Researcher: The target is a TIGR02391 family protein from Bradyrhizobium, possibly just one domain of it, and the binder is a 92-residue minibinder.

Target sequence: PAARVACAVKYALTFLLHPDVRDASAEIFKIGRYDAAVFEAFKLVETKVRDAAGFTAEAHGMPMVAKAFNAENGPLMLASDPAGERQGMQQFMAGAVSVFKNPRSHRNVDLSDPKEAAEMLIIASHLLRIVGSRRVQSGA

Starting binder: SKNSIKEFLKPAGNLEHKAIIDRAKVSIEDVANDLKNGDPFFGPMSKEEVKDVMKEFLEALLEVLEEKQKEKPDPEIQELIDQVKELLEQLN

The predicted pose of the binder on its target:
């Protein structure tokens, strides 16, 4: 039963995930290394935010993401959005990277459920769609 | 349908045709490769159990592709529909 669920989830994820998340995490997921698959996916999210914002490699982690989506002057902020939505997006993006990229460094969390890992990978996938939609915006 | 894979794939209905085509090509290749070569991750499962999961996934994928074809006919989507149907025949 557990092997059947993992098998089904694997095929579903291959189809559902943003291609870059799939490429970063699918092989790791296939061998049952779910926590590593999630870590690599959110590491990729951080990298994509940094690149899209035009920041140097020294910028990292939650503070970098918060700066990229800063509601007043972030390079990835949508000026057409209401201020509350810009602030919410900043908090959401920064919080997601903070929670999912390194929550395990100080906790012994053993991610053994492939469905739970899939949910986290789908979150990472959606964050990359948001980043991708922002990189087509040009500041005037 | 009460198929759990079909429920997972349901949100894919909102993707554009190009995204569907690109994802479906990868998924079809993945199933075809696993059917031909096997996958060590699935080693505890019988061959029939693996084929059952593949069939369930391909049926869900077919539903997504057919819905997209109804929305806007596309020869690339039709080719993928045909490929999925061919794989389903191999699994019977």
């Amino acid at each position: 039963p557990a092997a059947r669920v993992a098998c089904a989830v694997k095929y579903a994820l291959t189809f559902l995930l943003h291609p870059d998340v799939r490429d970063a995490s699918a092989e790791i997921f296939k061998i049952g290394r779910y926590d590593a698959a999630v870590f690599e996916a959110f590491k990729l999210v951080e990298t994509k935010v940094r690149d899209a914002a035009g920041f140097t490699a020294e910028a990292h982690g939650m503070p970098m993401v918060a700066k990229a989506f800063n509601a007043e002057n972030g390079p990835l902020m949508l000026a057409s959005d209401p201020a509350g939505e810009r602030q919410g997006m900043q908090q959401f993006m920064a919080g997601a990277v903070s929670v999912f990229k390194n929550p395990r460094s100080h906790r012994n969390v053993d991610l053994s459920d492939p469905k739970e890992a899939a949910e986290m990978l789908i979150i990472a996938s959606h964050l990359l769609r948001i980043v991708g939609s922002r990189r087509v915006q040009s500041g005037a | 349908s009460k198929n759990s894979i079909k429920e997972f794939l349901k949100p894919a209905g909102n993707l554009e045709h190009k995204a569907i085509i690109d994802r479906a090509k990868v998924s079809i290749e993945d199933v075809a490769n696993d059917l031909k070569n096997g996958d060590p991750f699935f080693g505890p499962m019988s061959k029939e159990e693996v084929k059952d999961v593949m069939k369930e996934f391909l049926e869900a994928l077919l539903e997504v592709l057919e819905e997209k074809q109804k929305e806007k006919p596309d020869p690339e989507i039709q080719e993928l529909i045909d490929q999925v149907k061919e794989l389903l025949e191999q699994l019977n």

What is the site like?

Modeller: It is helical and largely nonpolar, running through the target's Cys7, Ala8, Tyr11, Ala12, Phe15 and Leu16, with charged Arg4 and Lys10 alongside. Three binder helices and a loop cover it. All the structures and outcomes here are computer predictions, and none is confirmed by experiment.

Researcher: Take the starting binder as the parent sequence. What does A24I/F57Y/L61N do?

Modeller: It is predicted to impair binding severely, and the variant cannot be placed reliably on the target. In the parent, binder Phe57 lies against the target's Tyr11, Ala12 and Phe15, while Leu61 and, faintly, Ala24 also meet Phe15. Putting a hydroxyl and an amide into that greasy patch may be costly, since buried polar groups need partners.

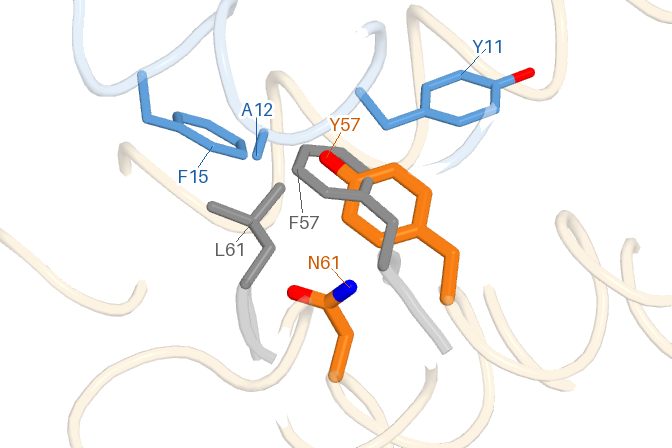
F57Y and L61N near the target's Tyr11, Ala12 and Phe15, with old side chains gray, new ones orange and target residues blue. Each close-up shows one of several predicted models, with close polar atoms joined by dashes; a bond that most other predictions lack is treated as absent in the text.

Researcher: What about F8M/K10M/D52E?

Modeller: This variant is expected to be a stronger binder and becomes the parent sequence. Binder Met8 keeps phenylalanine's contacts with the target's Ala12 and Leu16 and adds Val9, perhaps because a flexible chain follows the surface better. Binder position 10 stays off the interface, and Glu52 only grazes the target's Arg4, where aspartate made a salt bridge. No swap can be credited alone.

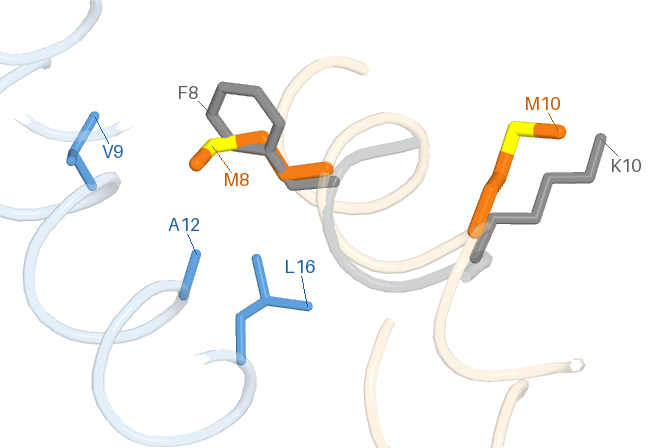
F8M and K10M, shown with the target's Val9, Ala12 and Leu16.

Researcher: And A12S/D30E/F42S/P44Q?

Modeller: These swaps are predicted to improve binding, and all are carried forward. Binder Glu30 retains aspartate's contacts with the target's Tyr11 and Thr14, including the hydrogen bond to Thr14, and makes a salt bridge to Lys10 that the parent's Asp30 lacks. Its longer reach may help. On the binder, Ser12 still meets target Phe15 and Gln44 brushes Ala3, while Ser42 gives up phenylalanine's contacts with Ala6, Cys7 and Lys10.

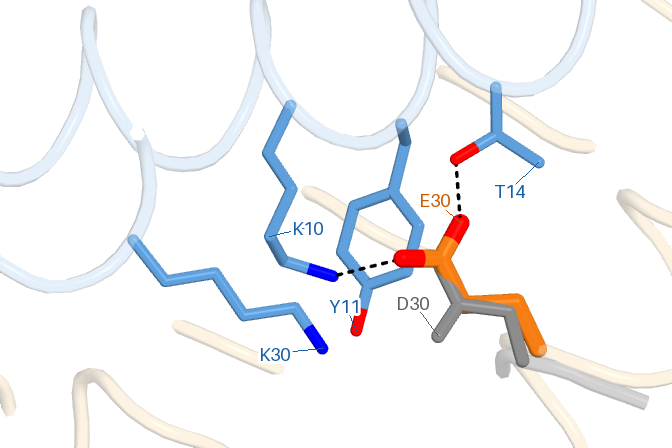
D30E among the target's Lys10, Tyr11, Thr14 and Lys30.

Researcher: How does S12L/I20F/S27G/F57L fare?

Modeller: It is expected to hurt badly. Binder Leu57 touches the same target residues as phenylalanine, Tyr11, Ala12 and Phe15, but may fill the space less well. Gly27 loses serine's hydrogen bond to the backbone of target Phe15, and glycine tends to loosen a helix. Binder Leu12 remains against Phe15, whereas Phe20 loses isoleucine's slight contact with it.

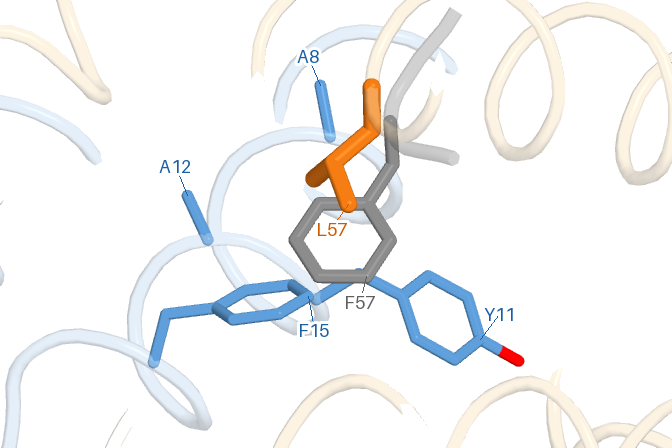
F57L beside the target's Ala8, Tyr11, Ala12 and Phe15.

Researcher: What comes of S27P/F41Y/E79D?

Modeller: A weaker binder is expected. Binder Pro27 rests against the target's Thr14 and Phe15 but loses serine's hydrogen bond, and proline may distort the second helix, which carries much of the interface. Binder Tyr41 keeps phenylalanine's contacts with the target's Ala6, Cys7 and Lys10, and Asp79 is away from the site.

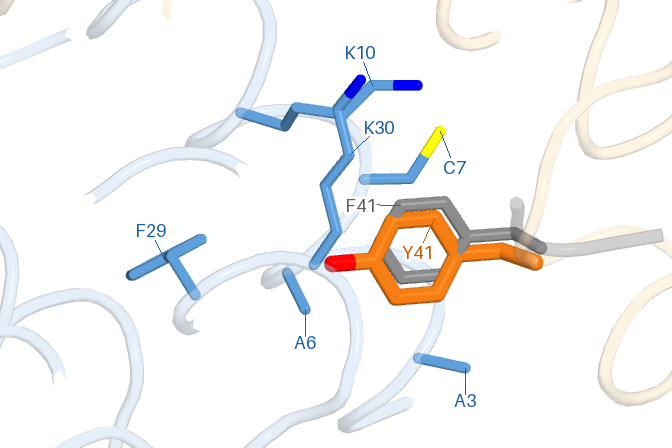
F41Y with the target's Ala6, Cys7, Lys10 and their neighbours.

Researcher: What is the prediction for E30H/E52D/M54F?

Modeller: The combination is predicted to impair binding sharply. Binder His30 still touches the target's Thr14, but the hydrogen bond, the Tyr11 contact and the Lys10 salt bridge are gone. Binder Glu52 pairs with target Arg4 in the current parent, and the shorter Asp52 hardly reaches it. Phe54 meets target Tyr11 as methionine did. The lost charge pairs are a plausible cause.

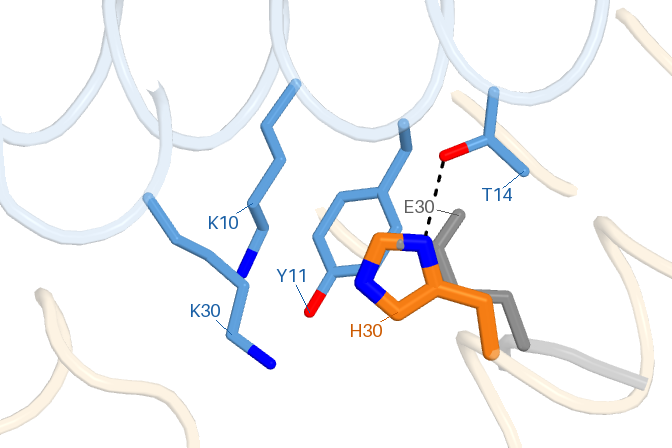
E30H facing the target's Lys10, Tyr11, Thr14 and Lys30.

Researcher: And A24V/D34L/P40Q?

Modeller: That is expected to be a much weaker binder. The parent's Asp34 makes a salt bridge to target Lys10 and a hydrogen bond to Tyr11, while leucine can only lean against Tyr11. Binder Glu30 also loses Lys10, so that lysine is deprived of both acidic partners. Gln40 drops proline's contact with target Lys30, and Val24's closer fit to target Phe15 apparently cannot compensate.

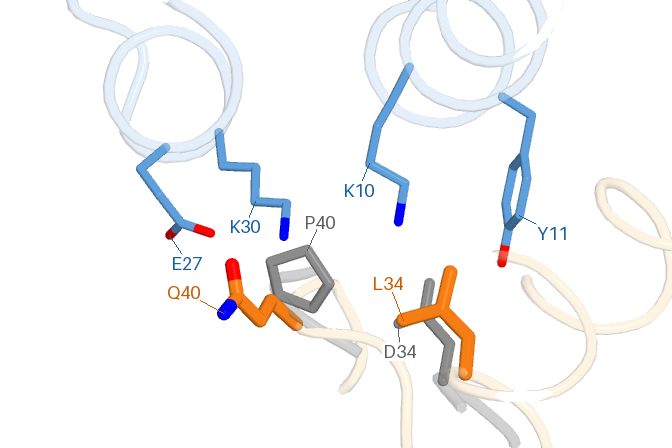
D34L and P40Q, with the target's Lys10, Tyr11, Glu27 and Lys30.

Researcher: What happens with S4R/A24K/E30D/E49D?

Modeller: They are expected to hurt greatly, leaving no trustworthy bound structure. The binder's new Arg4 replaces a serine close to target Lys115, risking repulsion, and Lys24 puts a charge near target Phe15. Binder positions 30 and 49, near the target's Lys10 and Arg4 respectively, get shorter acids. Earlier parents accommodate Asp30, so it seems unlikely to explain this alone.

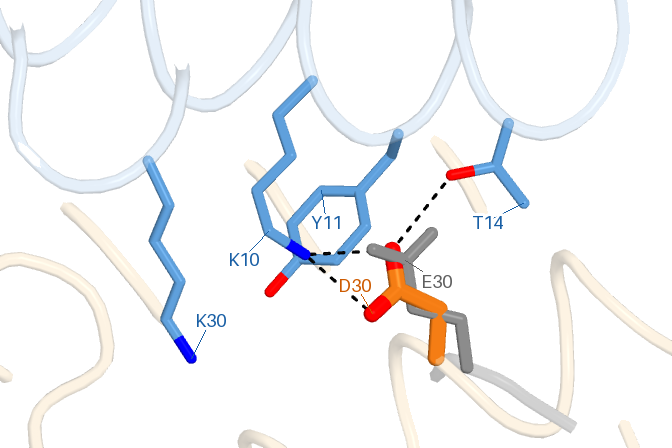
E30D near the target's Lys10, Tyr11, Thr14 and Lys30.

Researcher: How about F41Y/E49I/L61F?

Modeller: Binding is predicted to be heavily impaired, and the contacts do not explain why. Binder Tyr41 keeps its neighbours and adds a hydrogen bond to the backbone of target Ala6. Ile49 grazes target Arg4, as glutamate did, and Phe61 meets target Phe15, as leucine did. Losing an acid near the arginine or crowding the binder's core are possibilities.

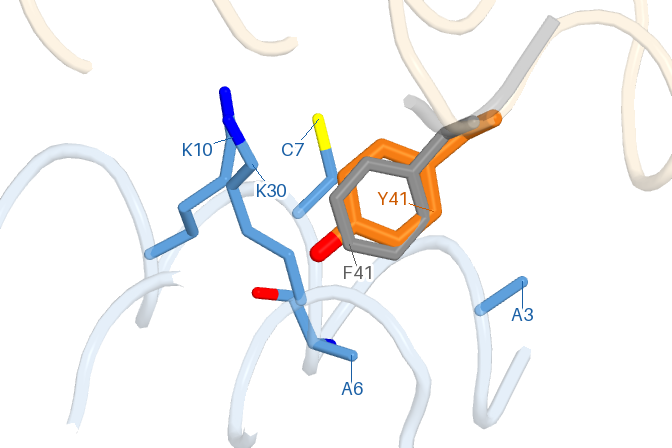
F41Y beside the target's Ala3, Ala6, Cys7, Lys10 and Lys30.

Researcher: Where does V26K/V31A/D34F/V64K come out?

Modeller: It is expected to bind far more weakly, and its position on the target is uncertain. Binder Phe34 cannot make aspartate's polar bonds to the target's Lys10 and Tyr11, and Ala31 trims a valine that lay against Tyr11. Lys26 replaces a valine touching the target's Thr14 and Arg22, possibly repelling the arginine. Binder Val64 has no stable target contact in this parent.

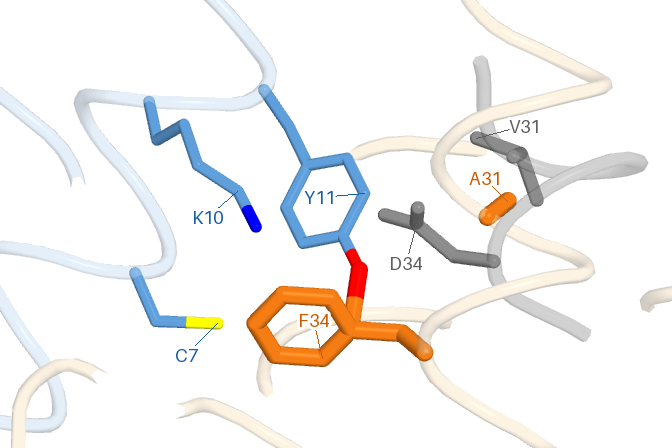
D34F and V31A, shown with the target's Cys7, Lys10 and Tyr11.

Researcher: What does I5L/M8A/F41R/E49D do?

Modeller: It is expected to hurt. Binder Leu5 loses isoleucine's contact with target Ala8, and alanine at binder position 8 retains only a faint touch of Leu16. Arg41 leaves the target's Ala6, Cys7 and Lys10 for a salt bridge with Glu27, which also brings it near the like-charged Lys30. Binder Asp49 remains marginal. The new salt bridge seems a poor exchange for the lost nonpolar contacts.

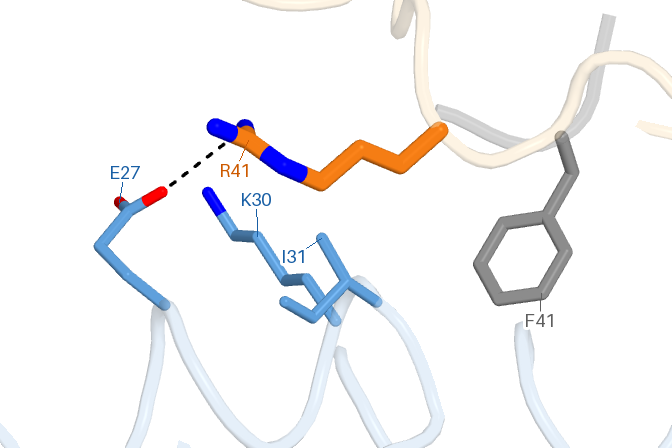
F41R with the target's Glu27, Lys30 and Ile31, the old binder being overlaid on the new pose.

Researcher: And E16P/V26A/V31I/M45L?

Modeller: Predicted binding is about the same, and the parent sequence stays. Binder Leu45 covers the target's Ala3, Arg4 and Cys7 as methionine did, and Ile31 keeps valine's contact with Tyr11, so similar nonpolar side chains appear tolerated. Binder Ala26 only skims the target's Thr14 and Arg22, and Pro16 sits in a loop clear of the interface.

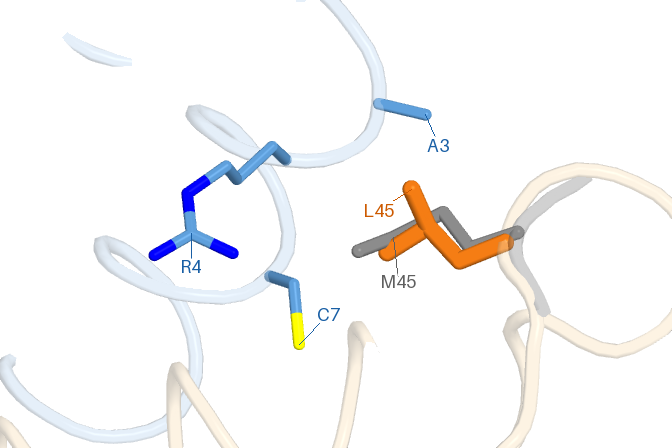
M45L next to the target's Ala3, Arg4 and Cys7.

Researcher: What about S4L/D39S/F41Y/M45L?

Modeller: This is predicted to improve binding, so it becomes the parent sequence. Binder Leu4 settles against target Lys115, which serine hardly reached, perhaps using the lysine's hydrocarbon stem. Ser39 brushes target Cys7 instead of Tyr11, while Tyr41 and Leu45 preserve their predecessors' contacts. F41Y also occurs in variants predicted to be weaker, and M45L in a neutral one, so S4L and D39S are tempting explanations, but neither is isolated.

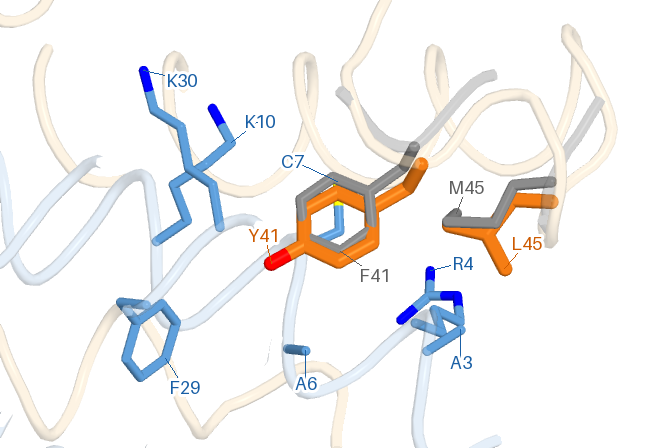
F41Y and M45L around the target's Ala3, Arg4, Ala6, Cys7 and Lys10.

Researcher: How does M8F/R23Q/S27K/L45A fare?

Modeller: It is predicted to impair binding drastically, with no dependable placement on the target. The parent's Arg23 lies against target Phe15 and hydrogen-bonds to the backbone of Phe15 and Leu16, which glutamine may be too short to reproduce. Binder Lys27 adds bulk and charge near the target's Tyr11, Thr14 and Phe15, and Ala45 offers less cover for Ala3, Arg4 and Cys7. Phe8 simply restores the binder's starting residue.

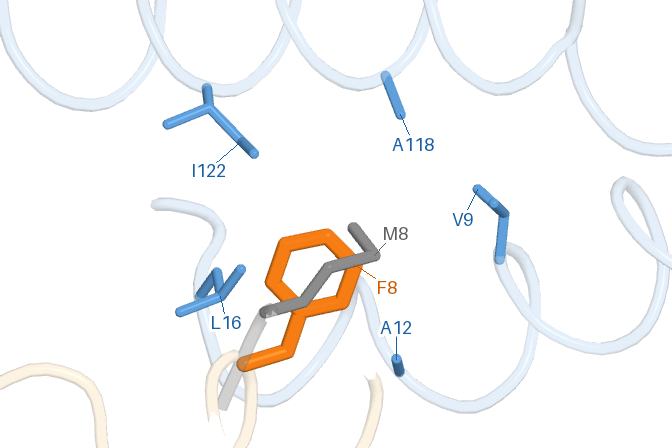
M8F near the target's Val9, Ala12, Leu16, Ala118 and Ile122.

Researcher: And R23F/V26K/D34W?

Modeller: A far weaker binder is expected, again without a reliable complex. Binder Phe23 cannot donate arginine's hydrogen bonds, Lys26 puts a positive charge near target Arg22, and Trp34 removes an acid from target Lys10. Every variant replacing binder Asp34 with a hydrophobic residue fares badly, which suggests it matters, though other swaps always accompany it.

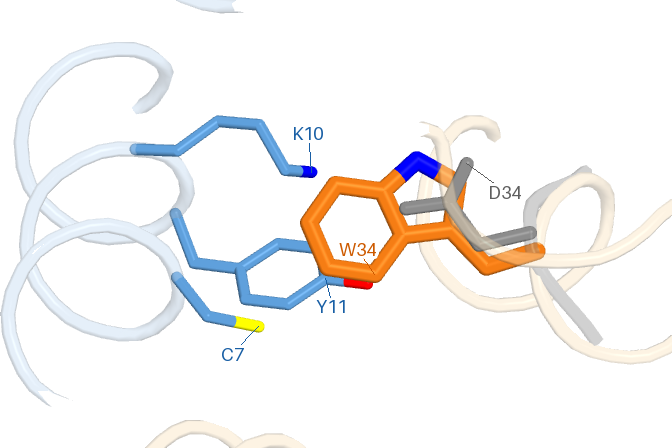
D34W with the target's Cys7, Lys10 and Tyr11, the variant being superimposed on the earlier design's pose.

Researcher: What is the outcome of R23A/V26I/L61F?

Modeller: These swaps are expected to hurt. Binder Ala23 still touches target Phe15 and removes a positive charge near Arg129, but it forfeits the backbone hydrogen bonds, which may matter more. Binder Ile26 keeps the target's Thr14 and Arg22, and Phe61 keeps Phe15. Both variants containing L61F have weaker predicted binding, so that swap may share the blame.

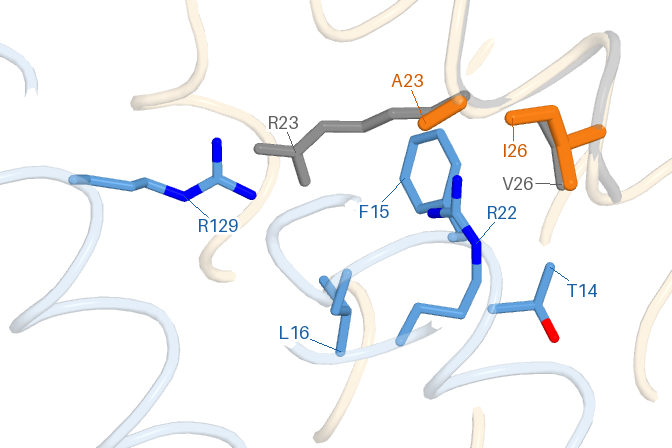
R23A and V26I among the target's Thr14, Phe15, Leu16, Arg22 and Arg129.

Researcher: What does D22K/V53I/E56D/N92S do?

Modeller: It is expected to make little difference, and the parent is retained. Binder Ile53 meets the target's Arg4, Cys7, Ala8 and Tyr11, just as valine did. Asp56 loses glutamate's salt bridge to target Arg4, but binder Glu49 forms one, which may compensate. Binder positions 22 and 92 lie outside the interface.

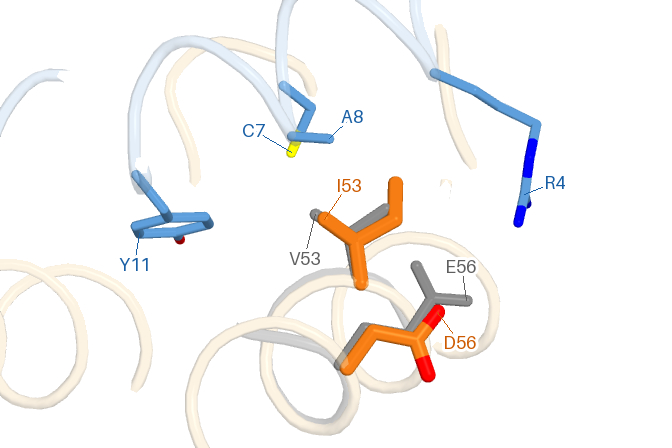
V53I and E56D beside the target's Arg4, Cys7, Ala8 and Tyr11.

Researcher: Which design is best overall?

Modeller: The one combining F8M/K10M/D52E, A12S/D30E/F42S/P44Q and S4L/D39S/F41Y/M45L. It is expected to be a much stronger binder than the start, and its interface is predicted with confidence.

Final binder: SKNLIKEMLMPSGNLEHKAIIDRAKVSIEEVANDLKNGSPYSGQLSKEEVKEVMKEFLEALLEVLEEKQKEKPDPEIQELIDQVKELLEQLN

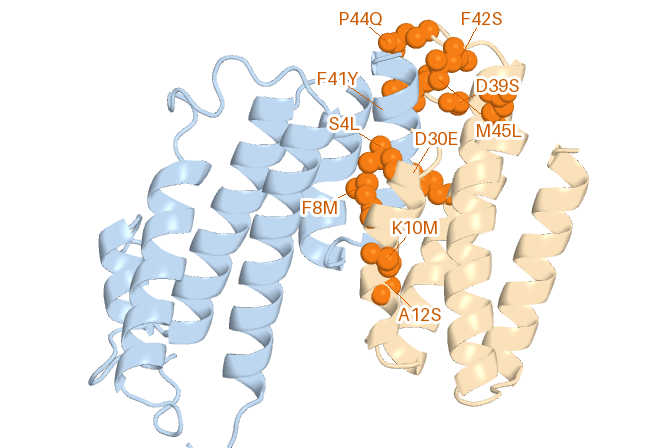
The final complex, with the target pale blue, the binder pale orange and side chains that differ from the start as orange spheres.

Researcher: So what does this target want from a binder?

Modeller: The predictions favor a close nonpolar fit edged with specific polar partners, though grouped swaps leave each position's share uncertain. The binder's Phe57 and Leu61, supported by Met8 and Leu9, cover the target's Tyr11, Ala12, Phe15 and Leu16. Medium nonpolar side chains suit binder positions 4, 31, 45 and 53, and an aromatic ring suits 41. Target Lys10 is best served by the binder's Glu30 and Asp34, which also hydrogen-bond to Thr14 and Tyr11 respectively. Target Arg4 favors nearby glutamates, such as those at 52 and 56, and binder Arg23 supplies hydrogen bonds to the backbone of Phe15 and Leu16.

The predictions disfavor variants with hydrophobic replacements for binder Asp34, or that lose Arg23, Phe57 or Leu61. They also argue against proline or glycine at binder position 27, and against new positive charges at 4, 24, 26, 27 or 41, beside the target's basic residues or its exposed Phe15.